Mutating a nanobody against a frog SH2 domain-containing protein

Target, an SH2 domain-containing protein from Neobatrachia: MGLESKPWYGGEMERREAEWALRRINKDGCFLVRHSSAQNQSHSYTLAVLYHDHIYNIPIRTAGTLGFSLGKEGKRHEEVFPSIVHLIEHYQIEQLYLVNRQTSERESTALLYPALL

Starting nanobody, numbered sequentially along the chain: QVQLVESGGGSVQAGGSLRLSCAASGNTSSLIFMGWFRQGPGKEREGVASIRLTIGFPYYTDSVKGRFTISQDNAKNTIYLQMNSLKPEDTAMYFCAGKVSIRRRFLTVDEYNYWGRGTQVTVSS

This is the structural model for those sequences.
């Protein structure tokens, strides 16, 4: 599977480890994808992005047999991708919209720097 | 195939310190984690500390937090375990182990693929 060969894929990785990896690079748009070992089987992957000194942890959901999407289950007009690799490649070119819950600011970034090089 | 060789074991009084080393050789690029495990008299082997080699993030079992430090020297394919404030209950054979999988458990014996022969640590009261 092409996912396991990607420099931004960390495999099974706890949130604290992922955040440490991102902050070692400490560049806006630094990102990784991790497989959560959590008990919830419906969203087993997380996209983590560092932007303006804040780390966003965005669930990657399965959409049945249709593929993968970002965000919480039931989100309207969500874009679905055939693989996590396609999803990441899309956002390496296009802006990913981020909402900082503490400030309510809306920001965006492309996925610019893999965290695990 | 990976070979792991431990060193630095010995006898020390309670409150003392020891530093263990583990050198890896062979196909070391396949390793994702390295770690330290121990087996005390009449006990099962248990995880002590491990480290994800590419980023240097450490994990510790609760009983050694604040006393033991795992570290790495990537240029030498070597990890270390600095053991401070040693207690008699730390007496065990200490094993170096290597893990090639990015799967879940970081301190679980069954997840590790390669093992050293071990080095004895004895802490007297």
């Amino acid at each position: 599977m092409g996912l396991e060969s990607k420099p931004w894929y960390g495999g099974e990785m706890e949130r604290r480890e992922a955040e440490w990896a991102l902050r070692r690079i400490n560049k806006d748009g630094c990102f990784l994808v991790r497989h959560s070992s959590a008990q919830n089987q419906s969203h087993s992957y997380t996209l983590a992005v560092l932007y303006h000194d804040h780390i966003y942890n965005i669930p990657i959901r399965t959409a049945g047999t249709l593929g993968f999407s970002l965000g919480k289950e039931g989100k309207r007009h969500e874009e679905v991708f055939p693989s996590i690799v396609h999803l990441i490649e899309h956002y390496q070119i296009e802006q990913l919209y981020l909402v900082n819950r503490q400030t309510s600011e809306r920001e965006s970034t492309a996925l610019l720097y893999p965290a695990l090089l | 195939q990976v070979q792991l060789v431990e060193s630095g074991g010995g006898s020390v009084q309670a409150g003392g310190s020891l530093r263990l080393s583990c050198a890896a050789s062979g196909n070391t690029s396949s390793l994702i984690f390295m770690g330290w495990f121990r087996q005390g008299p009449g006990k099962e082997r248990e995880g002590v500390a491990s480290i994800r080699l590419t980023i240097g993030f450490p994990y510790y079992t609760d009983s050694v937090k604040g006393r033991f430090t795992i570290s790495q020297d990537n240029a030498k394919n070597t990890i270390y375990l600095q053991m401070n404030s040693l207690k008699p209950e730390d007496t065990a054979m200490y094993f170096c182990a290597g893990k090639v999988s990015i799967r879940r458990r970081f301190l679980t014996v069954d997840e590790y693929n390669y093992w050293g022969r071990g080095t004895q640590v004895t802490v007297s009261s």

All structures and effects on binding described here are computed predictions, not measurements.

Variant 1. R103K against the target: no predicted effect. In the starting design, our first template, Arg103 of CDR3 only grazes the target's Glu12, and lysine instead grazes the target's Glu4. Trading one marginal contact for another while keeping the positive charge seems to matter little. The template is unchanged.

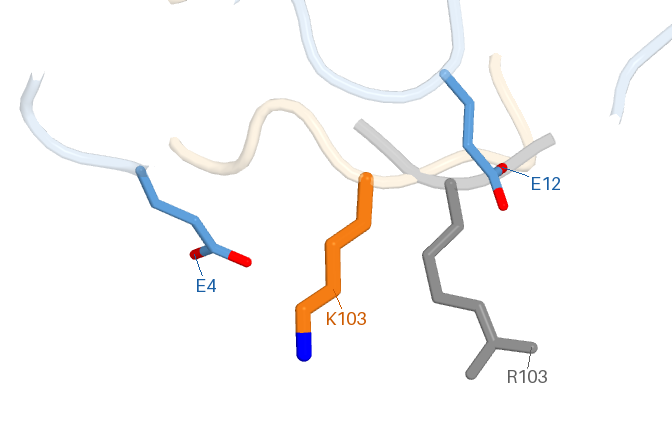
R103K near target Glu4 and Glu12, with the old side chain gray, the new one orange and target residues blue. Here and below, any dashes link polar atoms that lie close in one sampled model; the discussion ignores those that don't recur across predictions.

Variant 2. The binding outlook for I102N with R104K is likely neutral in the prediction. In CDR3, Ile102 rests against the target's Tyr9 and Gly11, whereas asparagine lies against Gly10 and Gly11 and makes a backbone-to-backbone hydrogen bond with Glu12. Lys104 preserves the packing and backbone hydrogen bond that Arg104 has with that glutamate, a bond that needs no particular side chain. Neither mutation is kept.

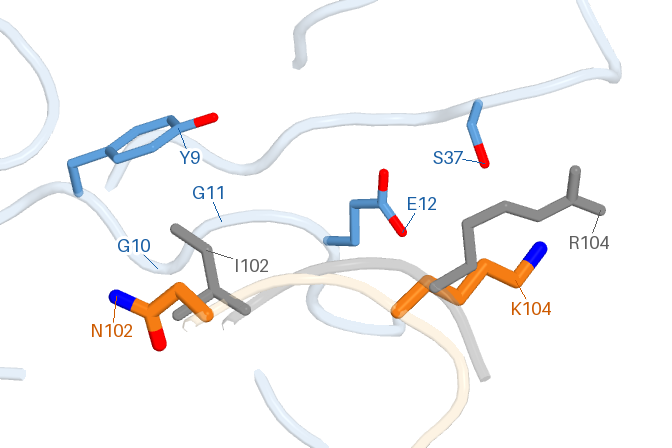
I102N and R104K with target Tyr9, Gly10, Gly11 and Glu12.

Variant 3. The computed verdict on R52Q with I55L is greatly reduced binding. In the template's CDR2, Arg52 forms a salt bridge with the target's Glu17, hydrogen-bonds to the Gly10 backbone and touches Met13. Ile55 sits against the target's helical Glu17, Trp20 and Ala21. The variant cannot be placed reliably on the target. Losing arginine's charge is a plausible cause, though leucine's different branching may contribute. Both mutations are dropped.

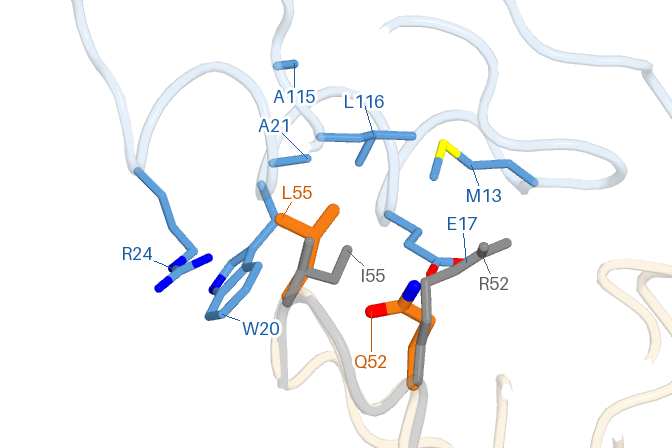
R52Q and I55L laid onto the template's pose, near target Met13, Glu17, Trp20 and Ala21.

Variant 4. For F33Y, the model expects binding to rise. Phe33 in CDR1 has no stable contact with the target, but tyrosine leans on the target's Glu17 and hydrogen-bonds to it. The added hydroxyl probably gives this carboxylate another partner while preserving the ring's shape. The binder's Arg103 also settles against the target's Glu12. This variant becomes the template.

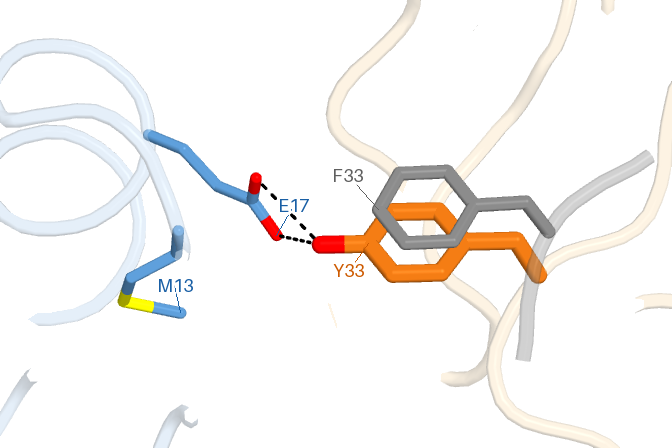
F33Y beside target Met13 and Glu17.

Variant 5. R104Y weakens predicted affinity for the target. Tyrosine keeps this CDR3 position's contacts with the target's Glu12 and adds packing and a hydrogen bond to Glu14. However, the binder's Tyr59 and Phe106 lose Glu14, and its Arg103 loses Glu12. The new ring may displace its neighbors, and it removes a positive charge, which lysine retained, beside an acidic loop. Arg104 stays.

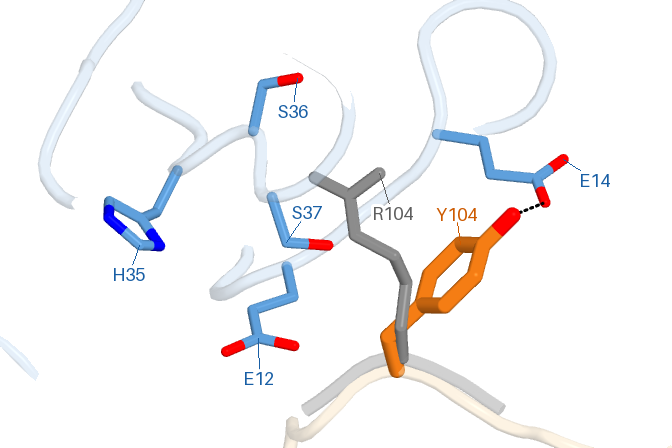
R104Y with target Glu12, Glu14 and the nearby His35, Ser36 and Ser37.

Variant 6. The variant carrying R52G and F106D loses a great deal of predicted affinity. Glycine removes the CDR2 side chain that bonds to the target's Gly10 and Glu17. In CDR3, aspartate puts a negative charge where Phe106 lies against the target's Glu14. No dependable binding arrangement emerges, and either mutation could be responsible, so the template stands.

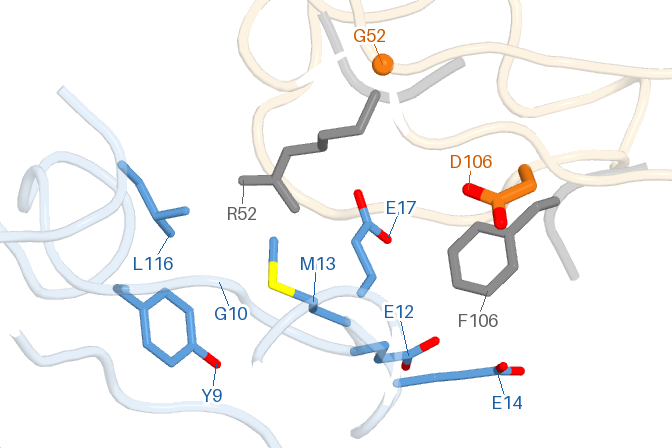
R52G and F106D near target Gly10, Glu12, Glu14 and Glu17.

Variant 7. S30I with Y33H is predicted to be strongly unfavorable, and the binder's position on the target becomes uncertain. Both sites are in CDR1, where Ser30 has no lasting target contact and Tyr33 bonds to the target's Glu17. Histidine may be too short to replace tyrosine, although an effect of Ile30 on the loop cannot be excluded. Neither is carried forward.

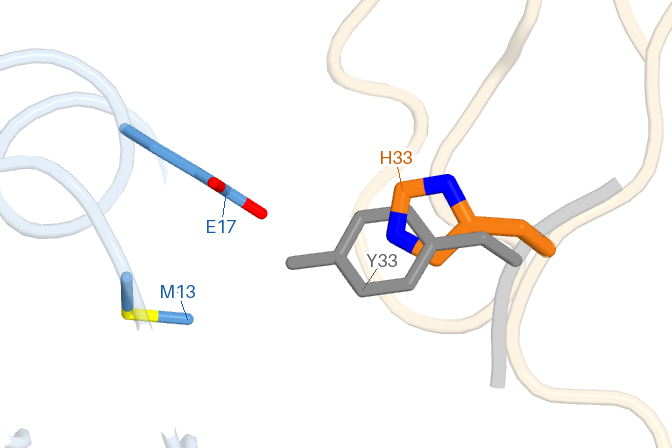
Y33H near target Met13 and Glu17.

Variant 8. For T28I with T108D, the predicted binding outlook is positive. Neither position 28 in CDR1 nor position 108 in CDR3 makes steady contact with the target, before or after mutation. The contacts therefore do not explain the gain, and neither mutation can be credited alone. Both join the template.

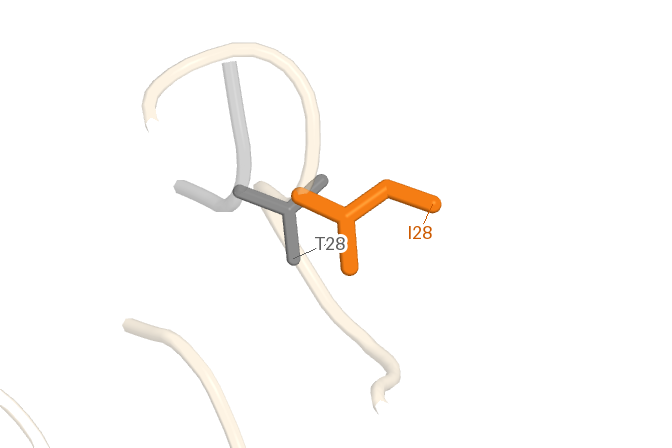
T28I, with no target residue close enough to be drawn.

Variant 9. The modelled verdict on Y59V is reduced binding. Tyr59 in CDR2 lies against the target's Glu14 and Glu17 and hydrogen-bonds to the latter, while the short, nonpolar valine holds neither. The binder's Arg52 also loses its packing against Glu17, and Ile102 loses a backbone hydrogen bond it has in this template with the target's Glu12. New contacts, including binder Thr54 with target Leu116 and Leu117, apparently do not compensate. Tyr59 is retained.

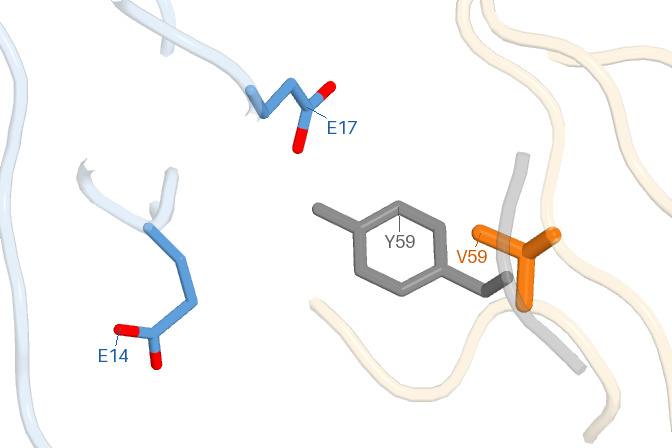
Y59V facing target Glu14 and Glu17.

Variant 10. With F106I, binding is expected to fall. In this template, Phe106 of CDR3 only brushes the target's Glu12, Met13, Glu14 and Glu17, and isoleucine makes no persistent contact. Yet the binder's Tyr33 loses its hydrogen bond to Glu17, and packing by Arg52 and Tyr59 diminishes, even as Ile55 gains contact with the target's Trp20. The ring may thus help position its neighbors. The mutation is discarded.

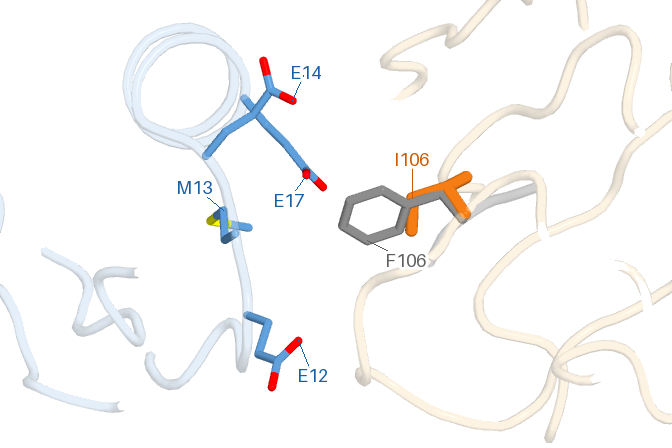
F106I near target Glu12, Met13, Glu14 and Glu17.

Variant 11. I102K improves predicted affinity for the target. Ile102 in CDR3 packs against the target's Glu4, Tyr9 and Gly11. Lysine lies along Gly10 and Gly11, keeps the backbone pairing with Glu12, and adds hydrogen bonds to the backbones of Glu4 and Tyr9. Its long side chain probably delivers an amino group to carbonyl oxygens that isoleucine cannot bond with and the earlier asparagine was too short to reach. Lys102 enters the template.

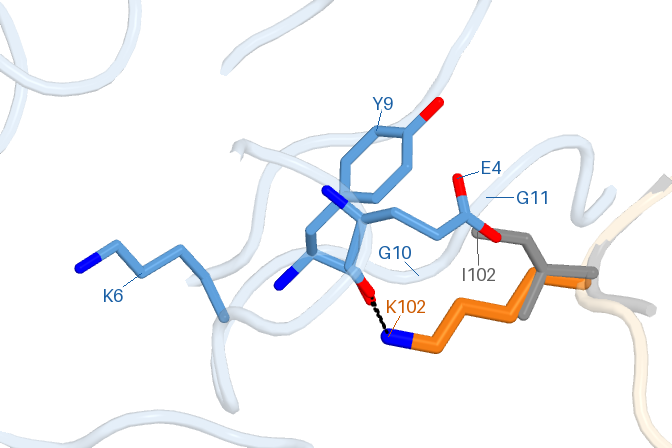
I102K with target Glu4, Tyr9, Gly10 and Gly11.

Variant 12. The Y59N variant loses affinity in the prediction. Asparagine can form hydrogen bonds, but here it keeps none of this CDR2 tyrosine's contacts with the target's Glu14 and Glu17. The binder's Tyr33, Arg52 and Phe106 also lose packing on those glutamates, although its Arg104 gains a salt bridge to Glu14. Polarity without reach seems insufficient, and the template is unchanged.

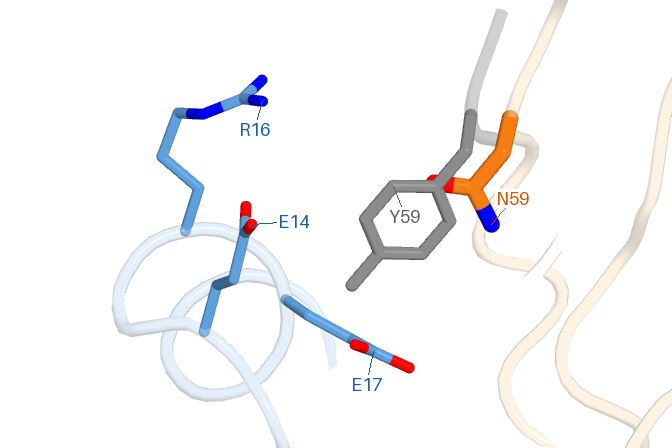
Y59N near target Glu14, Arg16 and Glu17.

Variant 13. The computed effect of F57L with Y59R is strongly unfavorable. In CDR2, Phe57 covers the target's Arg16, Glu17 and Trp20, and leucine keeps only the last two. Arg59 forms a salt bridge with Glu17 but gives up Glu14, which the binder's Arg104 picks up. Meanwhile, the binder's Tyr33 loses Glu17 entirely and Arg52 no longer packs against it. New salt bridges appear unable to replace the fit of the two rings, though the cost cannot be split between the mutations. Both are dropped.

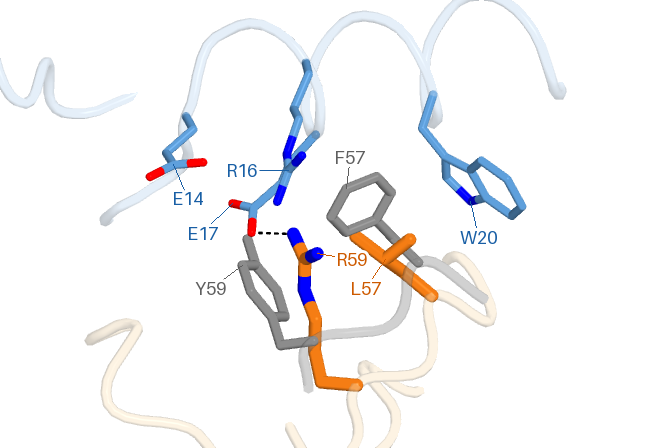
F57L and Y59R with target Glu14, Arg16, Glu17 and Trp20.

Variant 14. The modelled binding outlook for Y59E is negative. Glutamate abandons this CDR2 position's contacts with the target's Glu14 and Glu17, perhaps repelled by their like charge, and forms a salt bridge with the target's Arg16. The binder's Tyr33 again loses Glu17, and Arg52 loses its packing there, despite new contacts elsewhere. That packing goes with every replacement of Tyr59, suggesting that tyrosine helps organize the group around Glu17. Tyr59 stays.

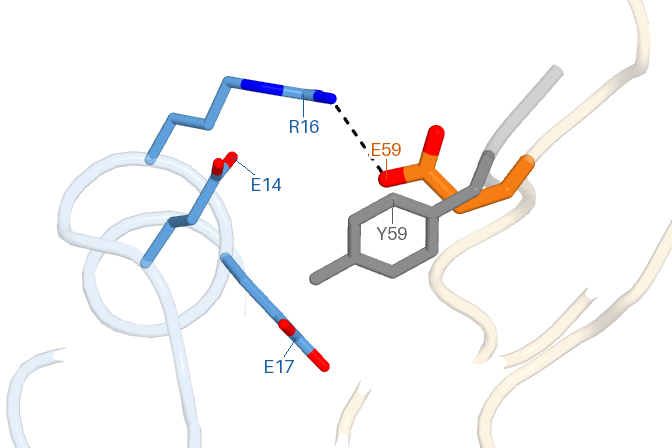
Y59E beside target Glu14, Arg16 and Glu17.

Variant 15. The predicted verdict on Y33T is sharply reduced binding. Threonine keeps a hydroxyl in CDR1 but loses both the hydrogen bond and the packing with the target's Glu17. The binder's Arg52 and Tyr59 lose packing too. Together with the phenylalanine and histidine variants, this suggests that the hydroxyl needs a full-length ring to position it. The mutation is not kept.

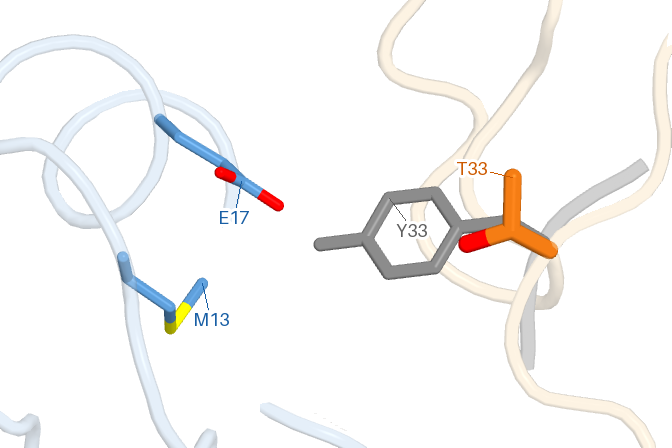
Y33T near target Met13 and Glu17.

The best design is variant 11, which carries T28I, F33Y, I102K and T108D. It is predicted to bind far better than the starting nanobody, with a confidently modelled interface.

Final sequence: QVQLVESGGGSVQAGGSLRLSCAASGNISSLIYMGWFRQGPGKEREGVASIRLTIGFPYYTDSVKGRFTISQDNAKNTIYLQMNSLKPEDTAMYFCAGKVSKRRRFLDVDEYNYWGRGTQVTVSS

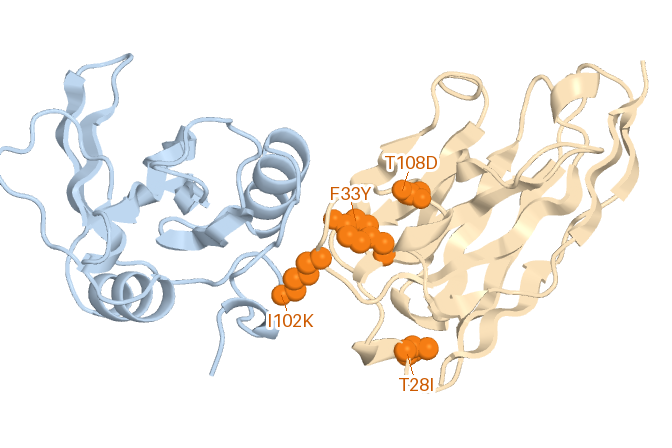
The final complex, with the target pale blue, the binder pale orange and side chains that differ from the start shown as orange spheres.

The predictions favor a binder that surrounds the target's helical Glu17 with long hydrogen-bond donors: tyrosines at 33 and 59 and a salt-bridging arginine at 52. Beside them, hydrophobic Ile55 and Phe57 cover the helix around the target's Trp20, although positions 52, 55 and 57 were only mutated in pairs. Along the target's loop, the predictions favor positive side chains in CDR3, with Lys102 reaching the backbones of Glu4 and Tyr9 and Arg103 and Arg104 meeting Glu12. They also favor Phe106 against the target's Glu14, and the unexplained pair Ile28 and Asp108. What they argue against is shortening either tyrosine, removing the charge at 52 or 104, giving up the ring at 106, or gaining a new polar contact at the expense of the group around Glu17.